# Tuning a nanobody against urease subunit gamma

The target is urease subunit gamma: MYLTEREKDGLLIVVAANLAKKRRQEGLKLNYPEAVALITYEIMEMARRGGKTIPEIEAAGRKILREEDVMDGVAFMVKQINVEATFPDGTQLVVIYNPIQP

The starting binder is a nanobody (VHH): QVQLVESGGGLVQAGGSLRLSCAASGFTFSSYYMAWYRQAPGKQRELVAAIDPGGSTYYADFVKGRFTISRGNAKNTVYLQMNSLSVEDTAVYYCATLDLSGFPLFTEYWGQGTQVTVSS

The predicted pose of the binder on its target:
Amino acid sequence: MYLTEREKDGLLIVVAANLAKKRRQEGLKLNYPEAVALITYEIMEMARRGGKTIPEIEAAGRKILREEDVMDGVAFMVKQINVEATFPDGTQLVVIYNPIQP
Amino acid sequence: QVQLVESGGGLVQAGGSLRLSCAASGFTFSSYYMAWYRQAPGKQRELVAAIDPGGSTYYADFVKGRFTISRGNAKNTVYLQMNSLSVEDTAVYYCATLDLSGFPLFTEYWGQGTQVTVSS
């Protein structure tokens, strides 16, 4: 199976996000990379499905994880997430500031 | 090669102070967040404090204003000033950073640790 480098990175994010979801289901708080992977994945999926504007995706992105869902200091460390996301009509940059809210 | 080398640990009486230093090399220090963690015997490693490239800081709740993290970018060094120490602060203290340049692959970098022992 041949994939571009971008497609390979996308698959790695899917695996990382699924592991993060499993840890949440087990009642564990997420560390930094788990939180970033999960939020990145959800933004990528929202873009791929279509039907949401970038502002709508940004608003939804801030609701994926709350400070109580992550380990101490993670919300502080995740100041913004930049996602080059594929929409049905092309690739767009989605930027989420302070994605992990109280 | 990324290296983080802690120093400044030792034995101190309760109520006393210590200043930890972490010398960093092998990466662009001024562009990375830096953190201090600690691990007491039989316990999991826990975040103590963090500082981002812009100088913004975070402290764990147990710090209660007693510790101050700072960085000297010209010297590639991060510091932890620890005041009003108690026996509960006894642990190995580690300097750390996280390299996300290969995200979703990431690399954690840790120092070897410096022992802090607080006697009553």
């Amino acid at each position: 199976m041949y994939l571009t480098e971008r497609e390979k990175d996308g698959l790695l994010i899917v695996v990382a996000a699924n592991l993060a979801k499993k840890r949440r289901q087990e009642g564990l708080k997420l560390n930094y990379p788990e939180a970033v992977a999960l939020i990145t994945y959800e933004i990528m999926e929202m873009a791929r499905r279509g039907g949401k504007t970038i502002p709508e995706i940004e608003a939804a992105g801030r609701k994926i994880l709350r400070e109580e869902d992550v380990m101490d200091g993670v919300a502080f460390m995740v100041k913004q997430i930049n996602v080059e996301a594929t929409f049905p009509d092309g690739t767009q940059l989605v930027v989420i500031y302070n994605p992990i809210q109280p | 090669q990324v290296q983080l080398v802690e120093s400044g640990g030792g034995l101190v009486q309760a109520g006393g102070s210590l200043r930890l230093s972490c010398a960093a090399s092998g990466f662009t220090f001024s562009s990375y967040y830096m953190a201090w963690y600690r691990q007491a015997p039989g316990k999991q490693r826990e975040l103590v404090a963090a500082i981002d490239p812009g100088g913004s800081t975070y402290y764990a709740d147990f710090v209660k204003g007693r510790f101050t993290i700072s960085r000297g970018n010209a010297k590639n060094t991060v510091y932890l000033q620890m005041n009003s120490l108690s026996v509960e602060d006894t642990a190995v203290y580690y300097c750390a950073t996280l390299d996300l340049s290969g995200f979703p692959l990431f690399t954690e970098y840790w120092g070897q640790g410096t022992q802090v022992t607080v006697s009553s």

The site has two neighbouring parts. On one side, the target's Phe76 and Met77 offer a hydrophobic surface bordered by its loop residues Asp72, Gly73 and Lys79, and the binder meets this with CDR1 and CDR2. On the other, the binder's CDR3 lies against the target's Leu12, Ile13, Tyr32, Pro33 and Val36. Numbering runs sequentially along each chain and follows no antibody scheme.

All structures and binding outcomes here are computed, not measured. Each round mutates the template, meaning the best design so far.

## Round 1: F103Y

If I introduce F103Y, does binding go down? Yes, it is predicted to drop. In the template, Phe103 of CDR3 rests against the target's Ile13 and Val36, whereas the tyrosine variant cannot be placed reliably on the target. Tyrosine adds only a hydroxyl, which suggests that this greasy patch has little room or tolerance for a polar tip. We keep Phe103.

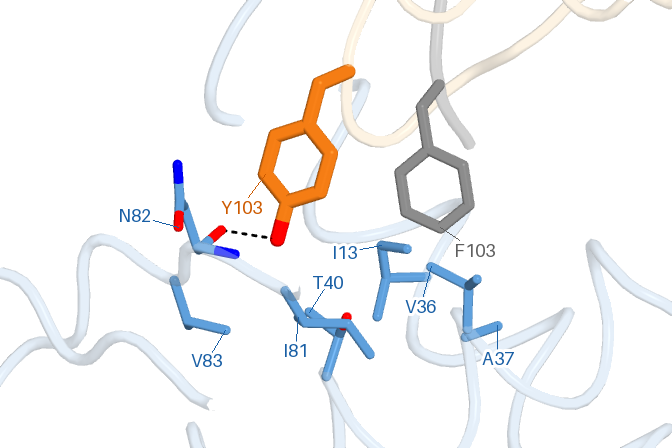
F103Y near the target's Ile13, Val36 and Thr40, with the old side chain in gray, the new one in orange and target residues in blue. Dashes in these pictures mark polar contacts in a single prediction; the discussion ignores those that don't recur across predictions.

## Round 2: S56T/Y58G

Could S56T/Y58G weaken the interaction with the target? Yes, the pair is predicted to weaken it. Both CDR2 residues originally touch the target's Phe76, and Tyr58 also covers its Asp72 and Gly73. The variant has no dependable bound arrangement. Losing a whole ring seems a likelier cause than gaining a methyl group, but this round cannot separate them. Neither mutation is kept.

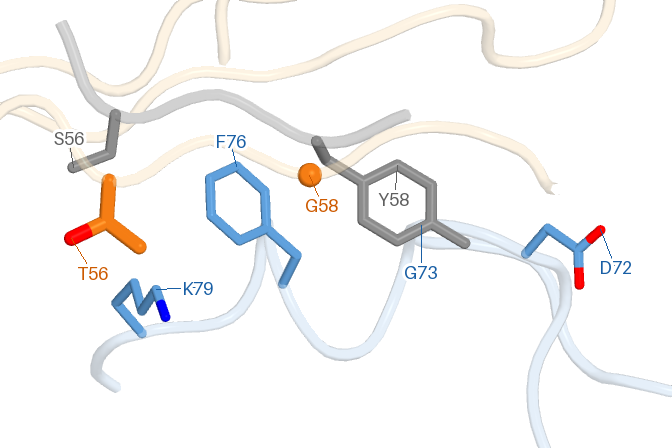
S56T/Y58G beside the target's Asp72, Gly73, Phe76 and Lys79.

## Round 3: Y58R

Does Y58R give this binder better affinity than the template has? No, predicted affinity is poorer. Arginine could in principle pair with the target's Asp72, yet no convincing complex emerges. Its long, flexible chain may be a poor substitute for a ring lying against the target's Gly73 and Phe76. The template is unchanged.

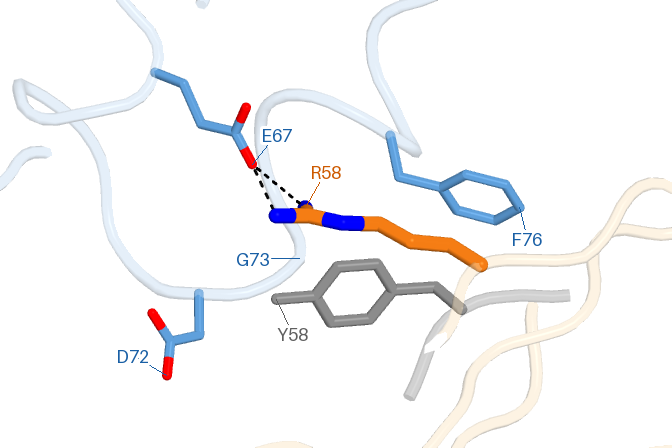
Y58R with the target's Glu67, Asp72, Gly73 and Phe76.

## Round 4: D52Y

Would you expect D52Y to destabilise the binder–target complex? Yes, the modelled complex is destabilised. Asp52 in CDR2 touches the target's Phe76 and forms a salt bridge with its Lys79. With tyrosine there, the binder's placement becomes uncertain. The mutation both removes a charge and adds bulk, and either could be responsible. Asp52 stays.

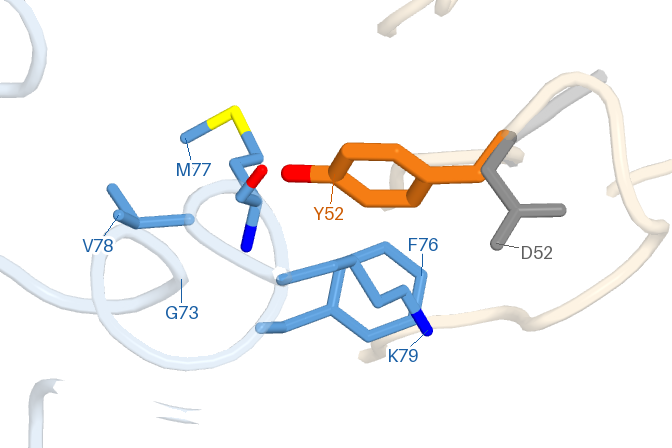
D52Y laid onto the template's pose, near the target's Phe76, Met77 and Lys79.

## Round 5: Y58Q

So if I introduce Y58Q, does binding go down? Yes, computed binding falls. Glutamine can make hydrogen bonds, but it lacks the flat face that Tyr58 presents to the target's Asp72, Gly73 and Phe76, and the variant finds no well-defined fit. Together with glycine and arginine, this points to a preference for a ring here. We leave the template as it is.

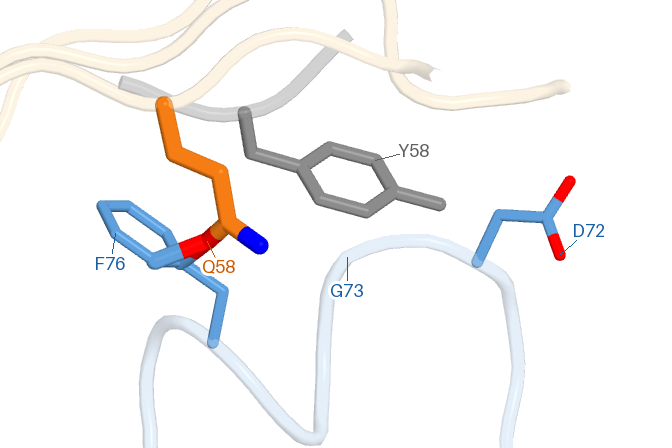
Y58Q next to the target's Asp72, Gly73 and Phe76.

## Round 6: F103I

Could F103I weaken the interaction? Yes, the prediction is a weaker one. Isoleucine is hydrophobic, like the target's Ile13 and Val36, but the contacts of Phe103 give way to an unreliable model of the complex. Greasiness alone is apparently not enough, and the shorter, branched chain may lack the ring's reach. Phe103 remains.

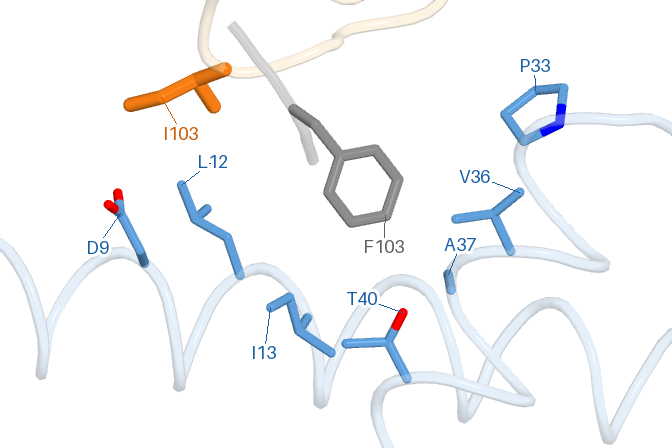
F103I overlaid on the template's pose, among the target's Leu12, Ile13, Val36 and Thr40.

## Round 7: F103R

Does F103R improve on the template's affinity? No, affinity is predicted to be poorer. No trustworthy pose shows where the arginine goes. In the phenyl ring's place it would bring a charge against the target's nonpolar Ile13 and Val36, probably shedding water with little in return. We discard it.

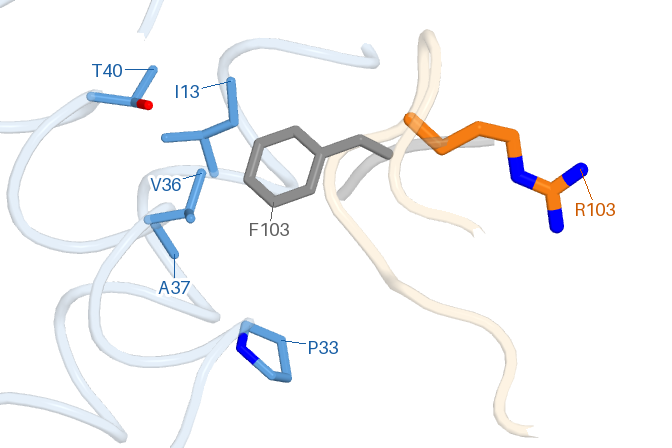
F103R superimposed on the template's pose, with the target's Ile13, Pro33, Val36 and Thr40.

## Round 8: L100V

Would you expect L100V to destabilise the complex? No, predicted stability stays about the same. Both leucine and valine at this CDR3 position touch the target's Tyr32, and in the variant the binder's Phe106 reaches that ring too. The shorter chain seems sufficient but offers no advantage, so the template keeps Leu100.

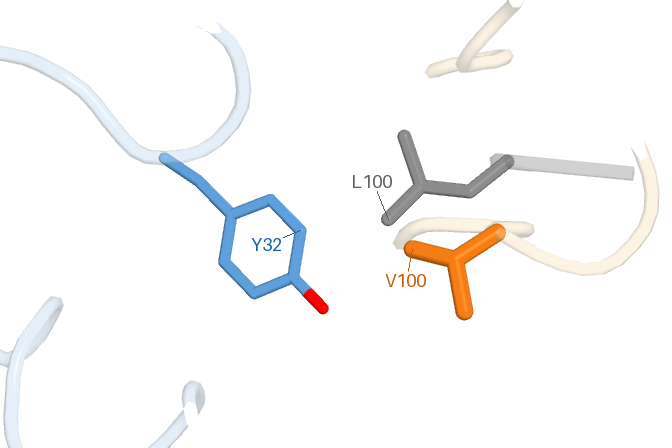
L100V beside the target's Tyr32.

## Round 9: A50M

If I introduce A50M, does binding go down? No, it is predicted to go up. Ala50 in CDR2 touches only the target's Phe76, while methionine extends to its Met77 as well. A long, pliable, nonpolar chain plausibly fills space that alanine leaves empty.

Other contacts shift too. The binder's Leu98 and Leu100 now meet the target's Met77, and its framework residue Leu47 meets the target's Asp72. Meanwhile Leu98 leaves the target's Tyr32, and the binder's Pro104 leaves the target's Leu12. The A50M design becomes the template.

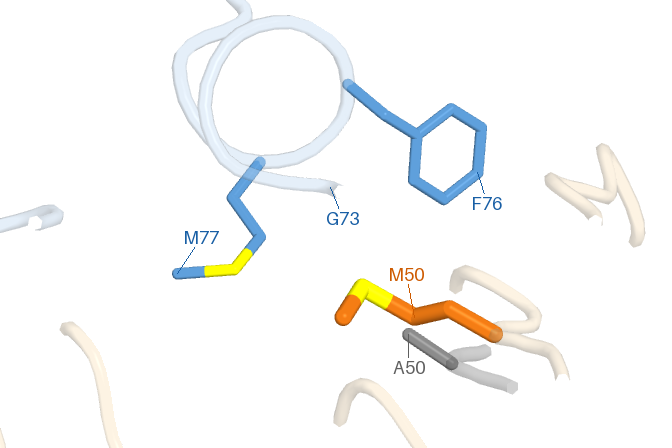
A50M with the target's Gly73, Phe76 and Met77.

## Round 10: Y33V/F103H

Could Y33V/F103H weaken the interaction with the target? Yes, and the predicted loss is large. In this template, Tyr33 of CDR1 lies against the target's Phe76, Met77 and Lys79, while Phe103 covers its Ile13, Val36 and Thr40. The variant has no credible docking position. Shrinking one side chain and making the other polar may loosen both parts of the site at once, though each mutation's share is unknown. Both are dropped.

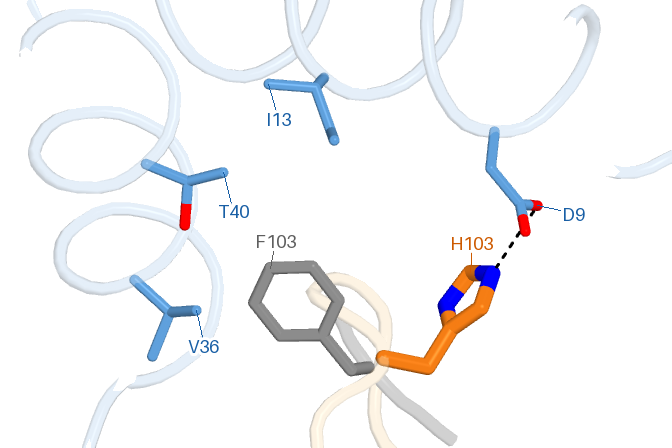
F103H near the target's Asp9, Ile13, Val36 and Thr40.

## Round 11: S56Y

Does S56Y give better affinity than the template has? No, computed affinity is about equal. Tyrosine touches the target's Phe76 just as serine does. The binder's Pro104 regains the target's Leu12, but its Tyr33 and Leu100 lose their packing against the target's Lys79 and Met77, respectively. The extra bulk seems to bring no net benefit, and Ser56 stays.

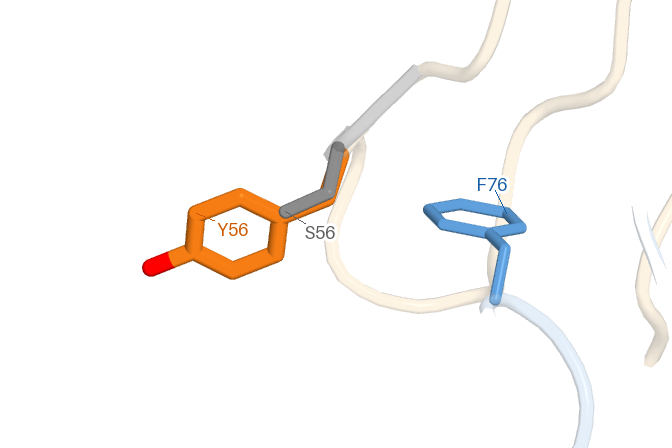
S56Y alongside the target's Phe76.

## Round 12: L100V/L105G

Would you expect L100V/L105G to destabilise the complex? No, its modelled stability is similar. Val100 keeps the target's Tyr32 but no longer reaches its Met77, which the binder's Leu98 also lets go. Leu105 only grazes the target's Pro33, and glycine is similarly marginal, so this CDR3 side chain probably contributes little. Neither mutation is carried forward.

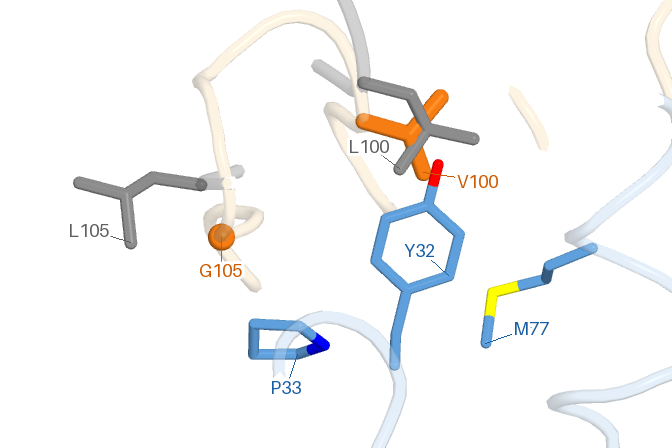
L100V/L105G with the target's Tyr32, Pro33 and Met77.

## Round 13: Y58H/F106M

So if I introduce Y58H/F106M, does binding go down? No, predicted binding rises. His58 gives up the target's Gly73 but stays against its Phe76 and donates or accepts a hydrogen bond at its Asp72. A compact polar ring plausibly suits this boundary between acidic and aromatic surfaces.

In CDR3, Phe106 touches the target's Tyr32 and Pro33, whereas Met106 touches its Tyr32 and Met77. The binder's Leu98 slips back from Met77. Because the mutations arrive together, neither can claim the gain alone, and both enter the template.

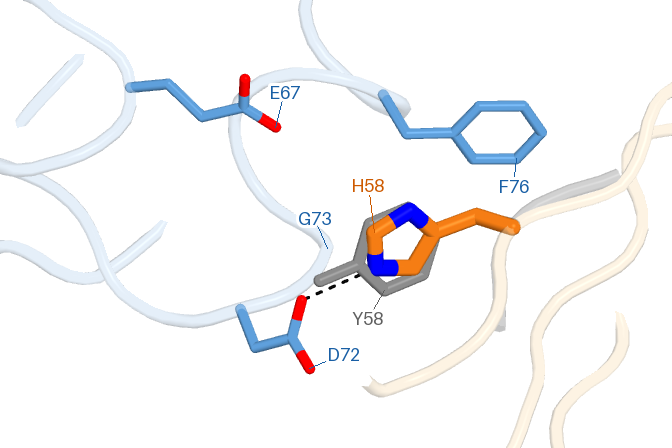
Y58H beside the target's Glu67, Asp72, Gly73 and Phe76.

## Round 14: M50A

Could M50A weaken the interaction? Yes, restoring alanine is predicted to weaken it. Position 50 still touches the target's Phe76 but loses its Met77. The binder's Ser56 and Met106 also part from Phe76 and Met77, respectively. This reversal supports the idea that methionine's reach matters in the newer template too. We keep Met50.

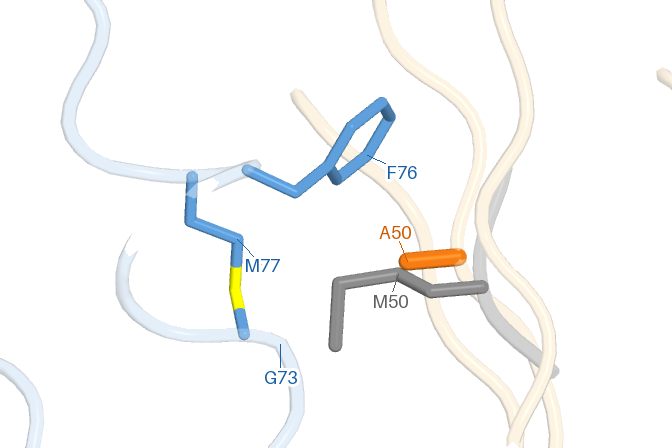
M50A near the target's Gly73, Phe76 and Met77.

## Round 15: L100K

Does L100K give this binder better affinity than the template has? No, the two are predicted to be about equal. Lysine still lies against the target's Tyr32, perhaps using its hydrocarbon stem, but both it and the binder's Met106 lose the target's Met77. The binder's Leu98, Phe103 and Pro104 gain the target's Tyr32, Ala37 and Leu12, respectively.

The salt bridge from Asp52 to the target's Lys79 also disappears, so it may be dispensable when other contacts compensate. Leu100 stays.

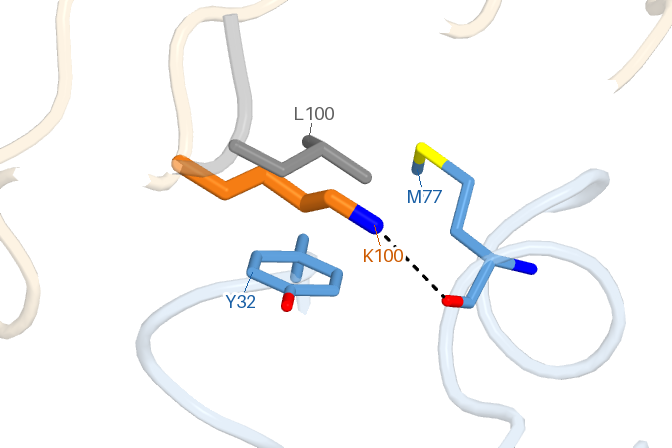
L100K with the target's Tyr32 and Met77.

## Round 16: S56D

Would you expect S56D to destabilise the complex? No, computed stability is much the same. Aspartate keeps serine's contact with the target's Phe76, and nothing changes elsewhere. Since small, aromatic and acidic residues all fare alike, this position appears undemanding. The template retains Ser56.

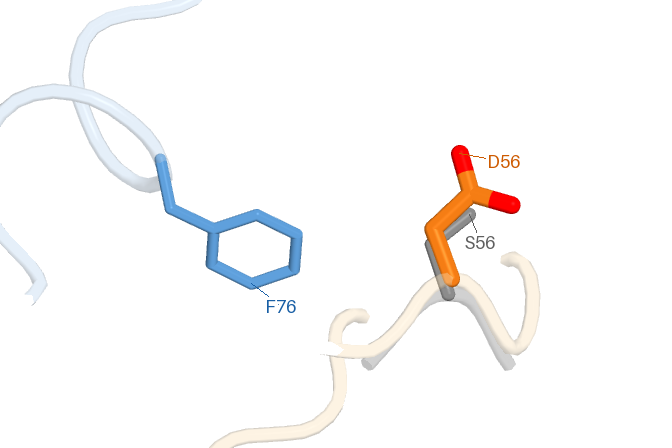
S56D next to the target's Phe76.

## Round 17: L105F

If I introduce L105F, does binding go down? No, it is predicted to hold steady. Leu105 merely brushes the target's Tyr32 and Pro33, while phenylalanine settles against Pro33. The closer contact brings no evident benefit, possibly because it lies at the rim of the interface. We stay with Leu105.

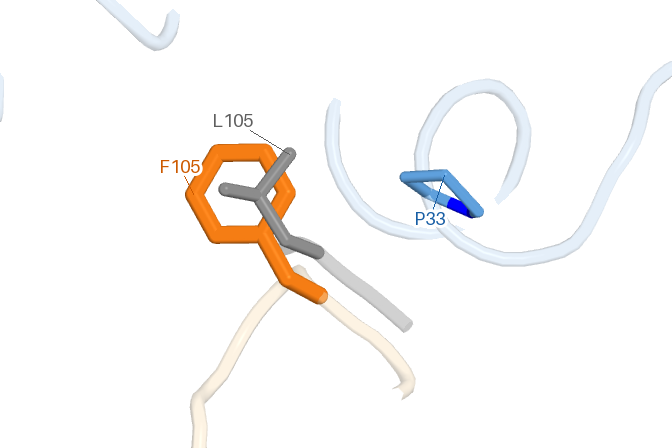
L105F beside the target's Pro33.

## Round 18: L98F

Could L98F weaken the interaction with the target? Unlikely; it is predicted to strengthen it. Leu98 in CDR3 hardly reaches the target's Met77, whereas phenylalanine rests against it, although the binder's Met106 loses its own contact there. Aromatic rings often pair favorably with methionine's sulfur, and the larger side chain probably closes a gap. Phe98 joins the template.

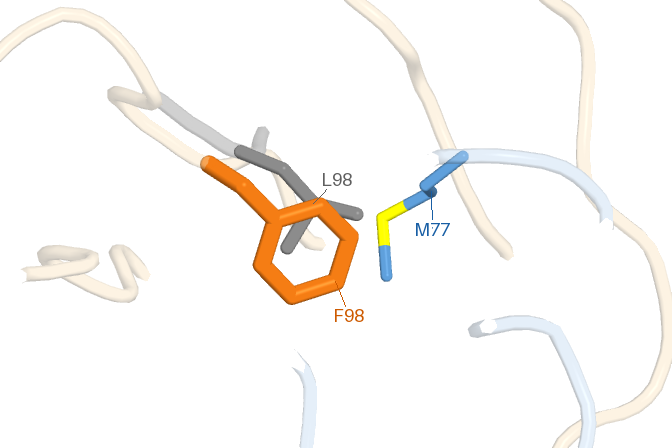
L98F with the target's Met77.

## The design with A50M/Y58H/L98F/F106M

The best design overall is: QVQLVESGGGLVQAGGSLRLSCAASGFTFSSYYMAWYRQAPGKQRELVAMIDPGGSTHYADFVKGRFTISRGNAKNTVYLQMNSLSVEDTAVYYCATFDLSGFPLMTEYWGQGTQVTVSS

Its predicted binding is far better than that of the starting nanobody, though confidence in the modelled interface is only moderate.

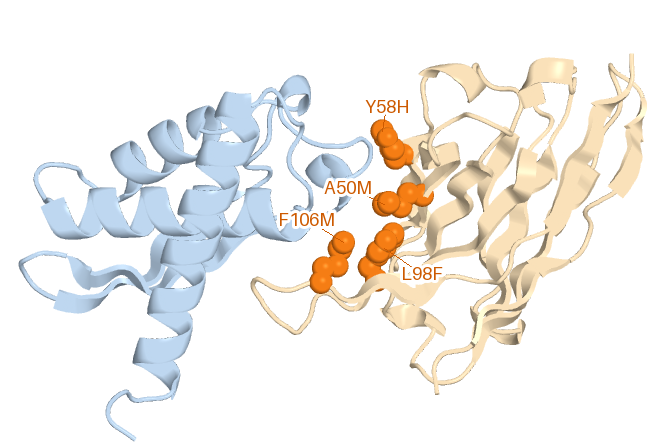
The whole final complex, with the target in pale blue, the binder in pale orange and the side chains of A50M/Y58H/L98F/F106M as orange spheres.

## What this target wants from a binder

The predictions favor close packing around the target's Phe76 and Met77. On the binder, that means a long nonpolar chain such as methionine at position 50 and an aromatic ring at 98, each supported by a single mutation. The binder's Tyr33 lies against both target residues and hydrogen bonds to the backbone of Met77, although its contribution is never tested alone.

At the polar border, the models favor a ring at binder position 58, where histidine can hydrogen bond to the target's Asp72. Its benefit is seen only together with Met106, which ends up against the target's Tyr32 and Pro33. Facing the target's Lys79, the small, acidic Asp52 is preferred to tyrosine.

On the other side, the target's Ile13, Val36 and Thr40 appear to want a plain phenyl ring at binder position 103, since no replacement tried matches it. Binder positions 56, 100 and 105 are more forgiving, but varying them brings no predicted gain.

The predictions argue against polar, charged or branched replacements for Phe103, against removing the ring at 58, against a bulky residue at 52, and against shrinking Met50 to alanine.